Antibody Fv variants against (3R)-hydroxymyristoyl-[ACP] dehydratase

The starting design is an antibody Fv that sits with both chains against (3R)-hydroxymyristoyl-[ACP] dehydratase from Pseudomonadota.

Target sequence: MNTTHYTIPLDHPTFAGHFPGSPILPGVVLLDLALQSIADANNIVFNQYTLNSVKFIHPARPGDVLTITHKHTDSGAIHFSINTASHQIASGSMTLTP

Starting design: VH: QVQLQESGPGLVKPSETLSLTCTVSGFSVSRYWHHWVRQAPGKGLEWLGVINKYGVTYYNTPFTSRLTISVDTSKNQFSLKLSSVTAADTAVYYCARERFQAFDHWGQGTLVTVSS VL: EIVLTQSPDFQSVTPKEKVTITCRASQSVTIALHWYQQKPDQSPKLLIKHASTLNSGIPSRFSGSGSGTDFTLTINSLEAEDAATYYCQQTFTSKATFGQGTKLEIK

Backbone model:
């Protein structure tokens, strides 16, 4: 089981335009965190991936401490989850293509 | 095999522009955020700024008017330009890769001296 | 701006002893605090990330602890090769600030 952390900076560069007065971390940044966590655990540089599914359940906001986890399945898909201490932020499944 | 390497002139005249390039290998520059950090002789580490492949940048406040960081994904490189330099800009300049907010790989550093 | 203050600035230590270096943040950074080692004439090397997570390839004699404002780097059973300057870094803001450094020398 592979776990990593990311604490959302108060002034993340992507907060401009994502939403004045109520900033959230964009979904593409959340996916990049999941991809990095999976790439680290597999010790491989992959060129492509298939995003099989993703759900964005709760907004990720400045100051949130994210815990990113993933696990491999028998089918070769990798399930990932992004959580705070109190909420699930996102979950999904992807398959890496060498 | 992960490697970052700084390159550029080691001597720059006052009031001119310091220009450095970081060439990365063993990974794509487009998969990570990339930073520049400098260290004046005998001093501590000073963060300068960050960039990703889409050109999203954030600069340390004292440098916002003089610093430009850019990325060239086709060359697997990112670059730094610091204008209007003075002797206070003499330092070893490092490029670094960020992974989950920590800078897990650094270049070897290059000394840039600002002198007439 | 978040200021990181390390203690001590300098420490002369004997091999095999336990060494403790502290980092205090001017405001809470949660666990967004990382530790680096820099040997003379070398680039910094990541030791500890997210306050307490040991980076891959780092000897288990290194450990980190703390959250919020008070953080500690510990070296259990110091080795001669651990003579270096150590920096803490916060990334609770996009401006990644560093502590002033703690220099360890071997007696």

Numbering is sequential along each chain; binder residues carry VH or VL, and the others belong to the target. VH Tyr32, Arg99 and Phe100 lie against a target helix, while VH Gln101 and VL His50 hydrogen-bond to the backbone of a strand at Thr7 and His5, respectively. VH Trp33 and Tyr58, with VL Phe92 and Ser94, hold the target stretch from Leu10 to Pro13.

All structures and binding effects here are computed, and only experiments could confirm them. Each round mutates the parent sequence, meaning the best design so far.

What happens when we change VH Gln101 to Trp in CDR-H3? The variant is favored by the calculation and becomes the parent sequence. Glutamine touches Tyr6 and bonds to the Thr7 backbone; tryptophan gives up that bond and lies against Thr7, Ile8, Pro9, Leu25 and Leu33. Covering this largely nonpolar patch may help, but the pose also shifts, adding a salt bridge from VH Arg31 to Asp32 and a hydrogen bond from VH Glu98 to His12.

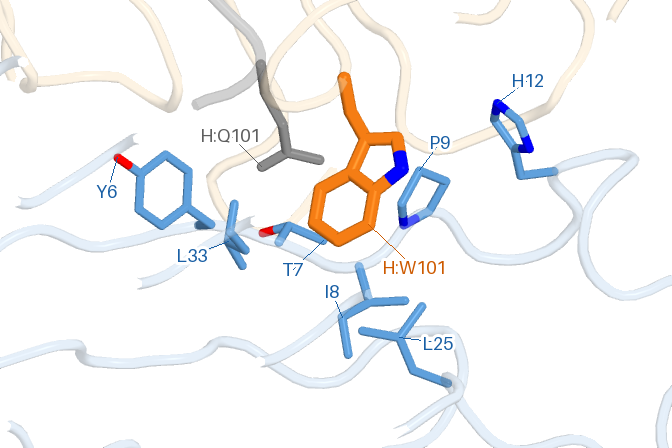
VH Gln101 to Trp near Thr7, Pro9 and Leu33, with the old side chain gray, the new one orange and target residues blue. These views use one predicted model apiece and draw its polar contacts as dashes; only those that persist from model to model count as bonds in the text.

How does the design respond to VH Phe100 to Ser together with VL Ala32 to Thr? It is expected to be a far weaker binder, and the parent sequence stays. The phenylalanine rests against Tyr6, Leu33, Gln36, Ser37 and Asp40, and the alanine against Thr7. The variant cannot be placed reliably, so its contacts are unknown. Losing the ring is a plausible cause, though neither mutation is tested alone.

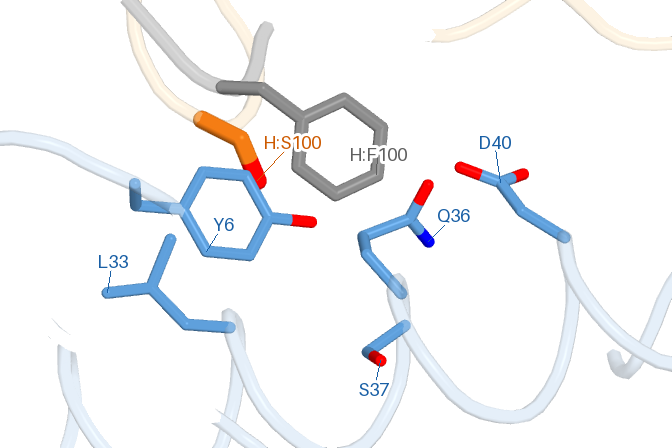
VH Phe100 to Ser, with target Tyr6, Leu33, Gln36, Ser37 and Asp40.

What about VH Trp101 to Asn, paired with VL Phe92 to Met in CDR-L3? A stronger binder is expected, and both mutations are carried forward. Asparagine touches Tyr6 and restores the Thr7 backbone bond, a good use for a small amide beside a strand. Methionine keeps the backbone pairing with Leu10 but loses Gly63. VH Tyr32 and Arg99 regain helix contacts, while the bonds from VH Arg31 and Glu98 go. The credit cannot be divided between the mutations.

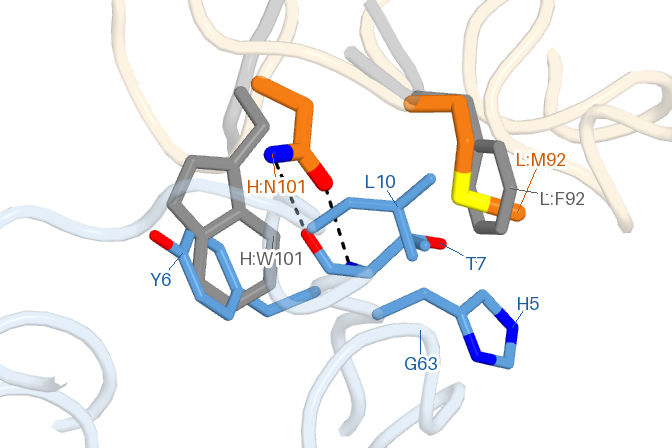
VH Trp101 to Asn and VL Phe92 to Met near Tyr6, Thr7 and Leu10, with the old binder overlaid on the new pose.

Suppose we change VH Tyr58 to Ser in CDR-H2 and VL Ala32 to His in CDR-L1? The pair is disfavored by the calculation and dropped. Serine still touches Pro13 but lacks tyrosine's hydrogen bond to the Asp11 backbone. Histidine adds a bond to Thr7, yet its neighbors VL Thr30 and Ile31 lose Val65. Either loss might outweigh the new bond.

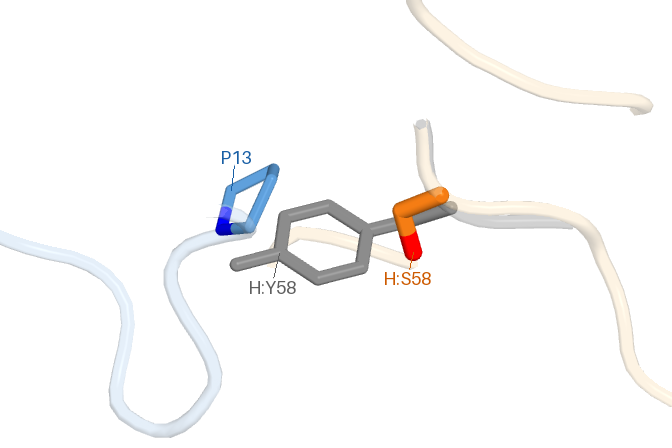
VH Tyr58 to Ser beside Pro13, with the old binder overlaid on the new pose.

Where do VH Tyr58 to Trp and VL Thr93 to Ala take us? To a variant expected to bind far more weakly, so neither is kept. Tryptophan meets Asp11 without the backbone bond or the packing against Pro13. VL position 93 only grazes the target before and after. That points toward VH position 58, although the pair cannot prove it.

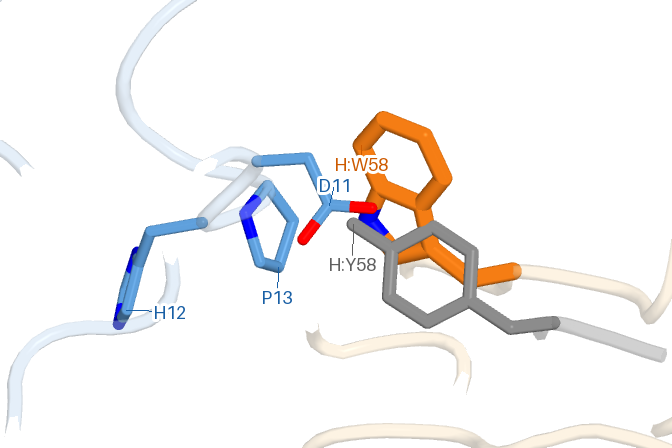
VH Tyr58 to Trp, with target Asp11, His12 and Pro13.

What does VH Asn52 to Lys do in CDR-H2? Predicted binding is about the same, and the parent sequence stands. Asparagine skims Pro13, whereas the longer lysine rests against it, and VH Trp33 picks up Pro9. Added contact does not always bring a predicted gain.

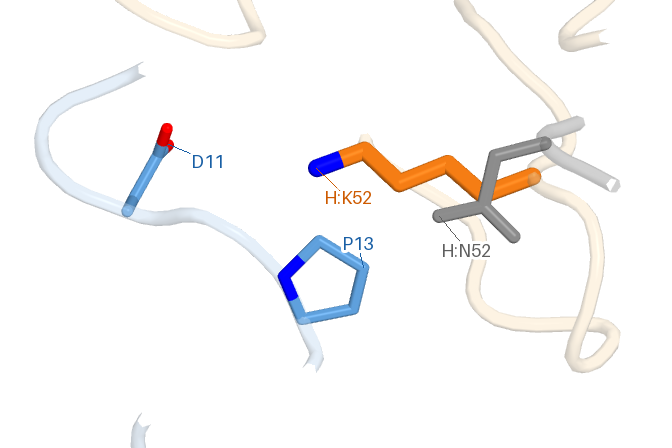
VH Asn52 to Lys, with target Asp11 and Pro13.

How does VH Trp33 to Met in CDR-H1 fare alongside VH Tyr58 to Trp? The calculation disfavors the combination, which is set aside. VH Trp33 covers His12 and Pro13, but the flexible methionine finds no lasting contact. The new tryptophan hardly engages Asp11 or Pro13, and the backbone bond is gone. Both mutations appear to loosen the hold on the same stretch.

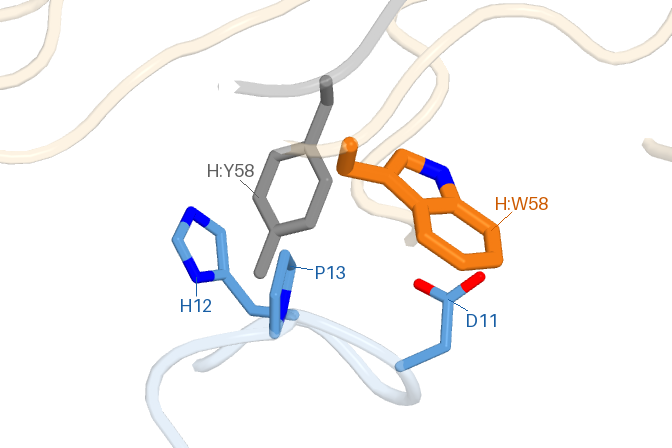
VH Tyr58 to Trp beside target Asp11, His12 and Pro13.

What follows from VH Lys53 to Tyr with VL His50 to Met, in the second CDR of each chain? We expect a weaker binder and keep the parent sequence. Lysine's salt bridge to Asp32 becomes a hydrogen bond from an uncharged ring. Methionine lies along His5, Tyr6 and Thr7 but loses histidine's bond to the His5 backbone. The extra packing seems poor compensation for these polar interactions.

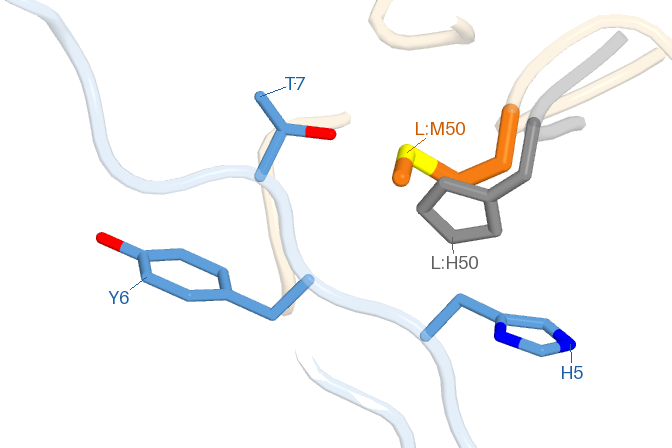
VL His50 to Met, with target His5, Tyr6 and Thr7.

And if we change VH Tyr54 to Phe in CDR-H2 and VL Ile31 to Leu in CDR-L1? This variant is disfavored by the calculation and left behind. Phenylalanine keeps Thr14 and adds Pro13, while leucine keeps Val65 and loses His5. VH Phe100 also loses Ile68. Small differences in shape may matter, but the contacts single out neither mutation.

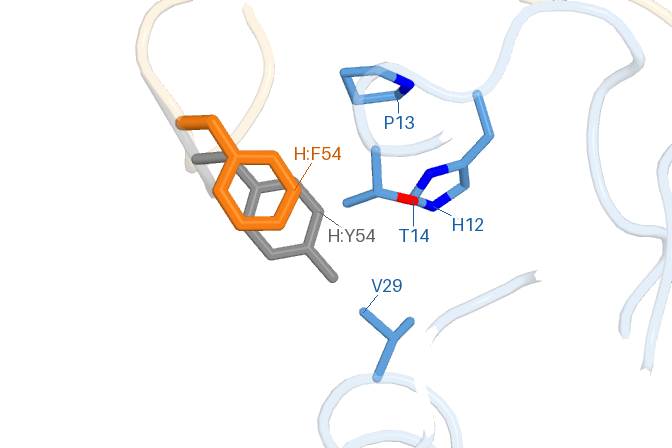
VH Tyr54 to Phe, with target His12, Pro13, Thr14 and Val29.

What would you predict for VH Tyr54 to Met with VH Arg99 to Tyr? The calculation finds little difference, and neither is adopted. Methionine lets go of Thr14. In CDR-H3, tyrosine stays against Asp40 with a hydrogen bond in place of the salt bridge, and VL His50 loses its backbone bond. The contacts do not explain why these losses are tolerated.

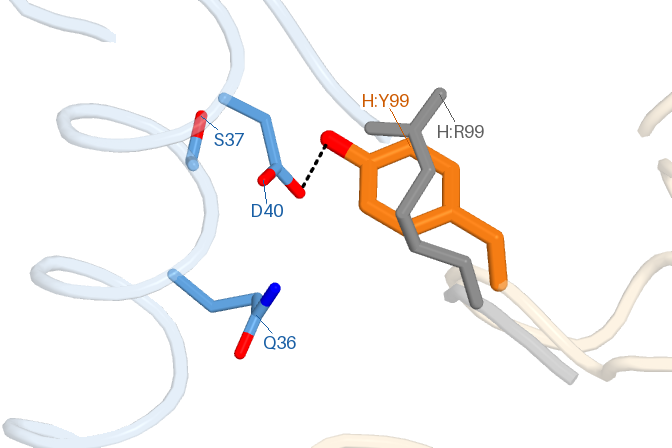
VH Arg99 to Tyr, with target Gln36, Ser37 and Asp40.

How about VH Asn101 to Phe on its own? It is strongly disfavored by the calculation, so asparagine stays. The ring trades Tyr6 and the Thr7 backbone bond for Pro9 and His12, and the pose shifts, costing VH Tyr32 and Arg99 their packing against the helix. Tryptophan also lacks that bond yet is favored over glutamine, perhaps because it reaches Ile8, Leu25 and Leu33, which phenylalanine does not.

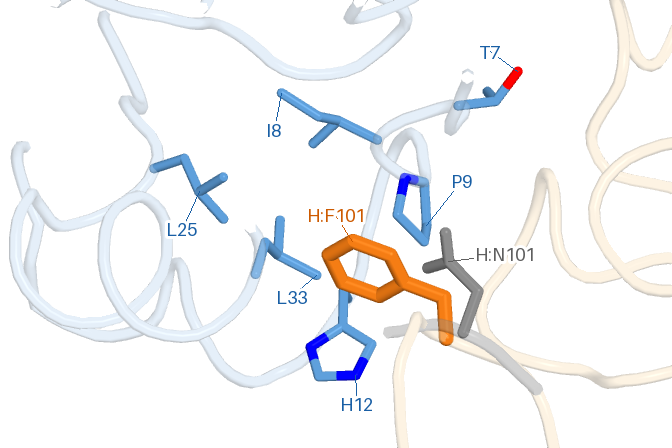
VH Asn101 to Phe near Thr7, Pro9 and His12, with the old binder overlaid on the new pose.

What comes of changing VH Asn52 to Ser? The result is expected to be a stronger binder and becomes the parent sequence. Both side chains only brush Pro13, and the contact gained lies on the other chain, between VL Thr93 and Leu10. A smaller residue may let the interface settle, but the contacts offer no clear explanation.

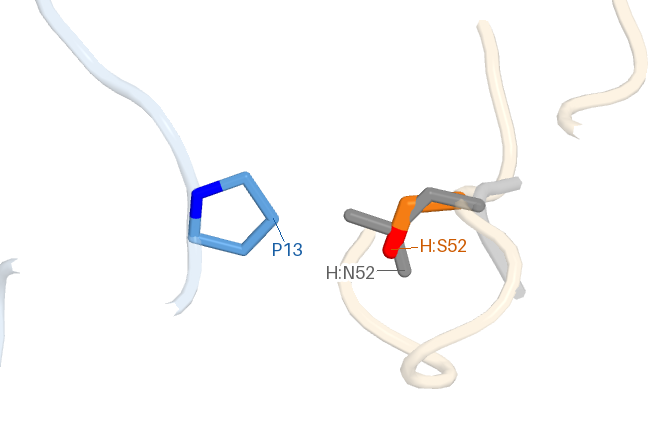
VH Asn52 to Ser beside target Pro13.

What is the effect of VH Arg31 to Lys in CDR-H1? It is neither favored nor disfavored by the calculation, and arginine remains. Arginine makes only glancing contact with Leu35 and Gln36, and lysine has no steady partner. In this pose the position seems peripheral.

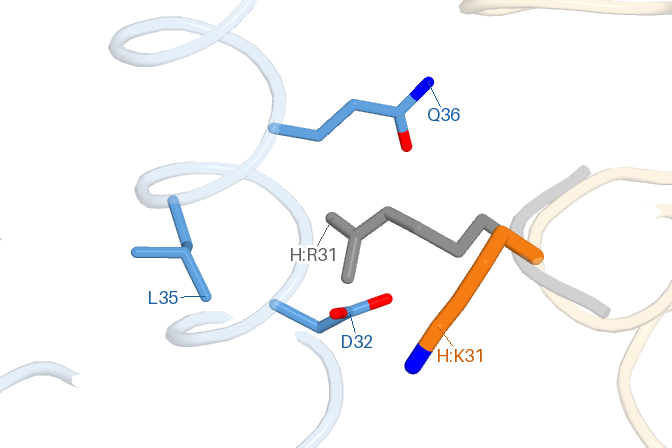
VH Arg31 to Lys, with target Asp32, Leu35 and Gln36.

How does VL Thr93 to Ser compare? Expected binding is essentially unchanged, so the parent sequence is retained. Threonine leans on Leu10; serine, a methyl group smaller, instead hydrogen-bonds to Asp11. The two interactions may be a roughly even exchange.

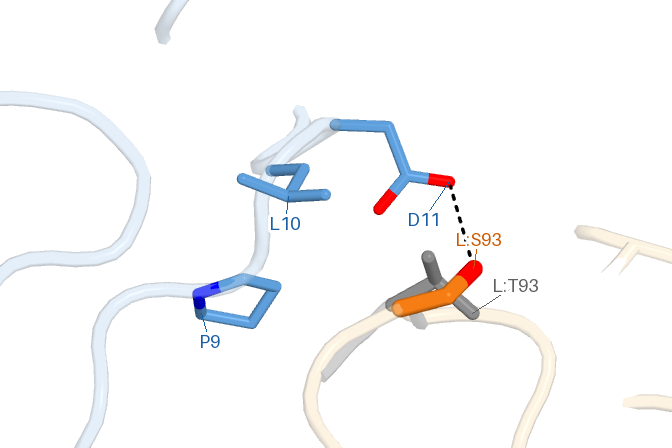
VL Thr93 to Ser, with target Pro9, Leu10 and Asp11.

What if the mutation is VH Trp33 to Ile? A much weaker binder is expected, and tryptophan is kept. Isoleucine holds neither His12 nor Pro13, and the losses spread: VH Tyr54 leaves His12, VH Tyr58 leaves Pro13 and VL Thr30 leaves Val65. Flat aromatic faces suit proline and histidine rings, which may be why neither isoleucine nor methionine maintains contact here.

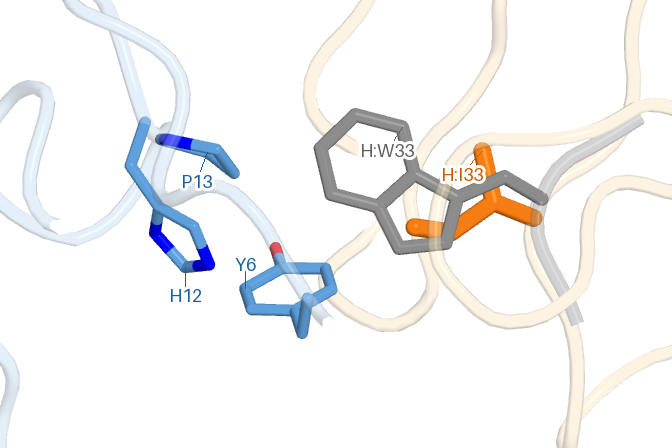
VH Trp33 to Ile, with target Tyr6, His12 and Pro13.

Next door, what does VH Tyr32 to His bring? The calculation rates it about level with the parent sequence, which stays. The smaller ring retains just a trace of tyrosine's contact with Gln36, and VH Arg99 loses its packing against Asp40. These helix contacts appear to have some slack.

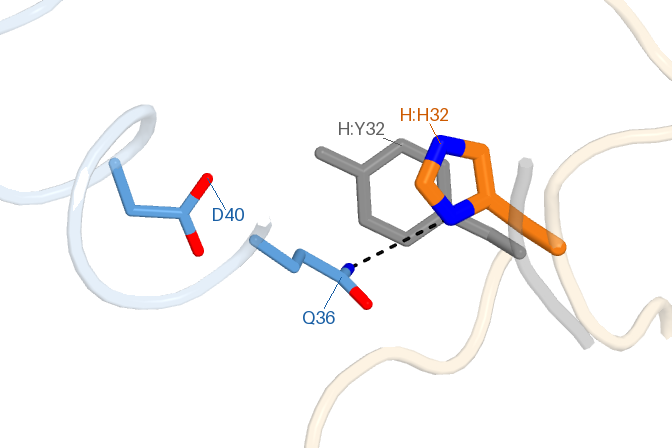
VH Tyr32 to His, with target Gln36 and Asp40.

What should we expect from VH Tyr58 to Arg? Much the same predicted binding, so tyrosine stays. Arginine gives up the ring's packing against Asp11 and Pro13, but keeps the Asp11 backbone bond and adds a salt bridge to that residue. The disfavored serine and tryptophan variants all lack this bond, which suggests that it matters, though each carries a second mutation.

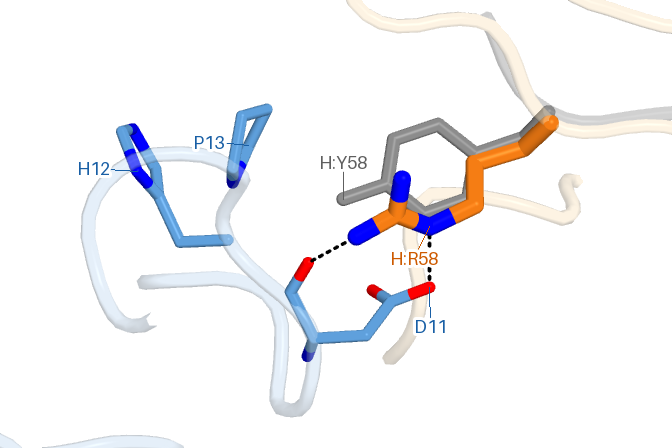
VH Tyr58 to Arg, with target Asp11, His12 and Pro13.

The best design overall comes from the twelfth round and is expected to be a far stronger binder than the start. Its net mutations are VH Asn52 to Ser, VH Gln101 to Asn and VL Phe92 to Met, and its interface is predicted with confidence.

Final design: VH: QVQLQESGPGLVKPSETLSLTCTVSGFSVSRYWHHWVRQAPGKGLEWLGVISKYGVTYYNTPFTSRLTISVDTSKNQFSLKLSSVTAADTAVYYCARERFNAFDHWGQGTLVTVSS VL: EIVLTQSPDFQSVTPKEKVTITCRASQSVTIALHWYQQKPDQSPKLLIKHASTLNSGIPSRFSGSGSGTDFTLTINSLEAEDAATYYCQQTMTSKATFGQGTKLEIK

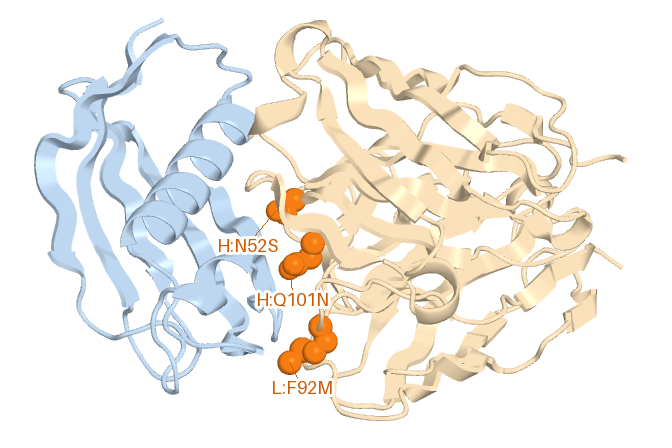
The whole final complex, with the target pale blue, the binder pale orange and side chains that differ from the start as orange spheres.

So what does this target want from a binder? Around Asp11 to Pro13, the predictions favor tryptophan at VH 33, a small serine at VH 52 and a donor at VH 58, tyrosine or arginine, that reaches the Asp11 backbone. Along the strand, they favor asparagine at VH 101 bonding to Thr7, in combination with methionine at VL 92, whose backbone pairs with Leu10 in the adjoining loop. On the less direct evidence of paired mutations, they also favor keeping the ring of VH Phe100 against the helix, the charge of VH Lys53 at Asp32 and the polar VL His50 at His5.

The predictions leave room for similar residues at VH 31, VH 32 and VL 93. They argue against aliphatic side chains at VH 33, phenylalanine at VH 101 and, less certainly, serine at VH 100 and serine or tryptophan at VH 58.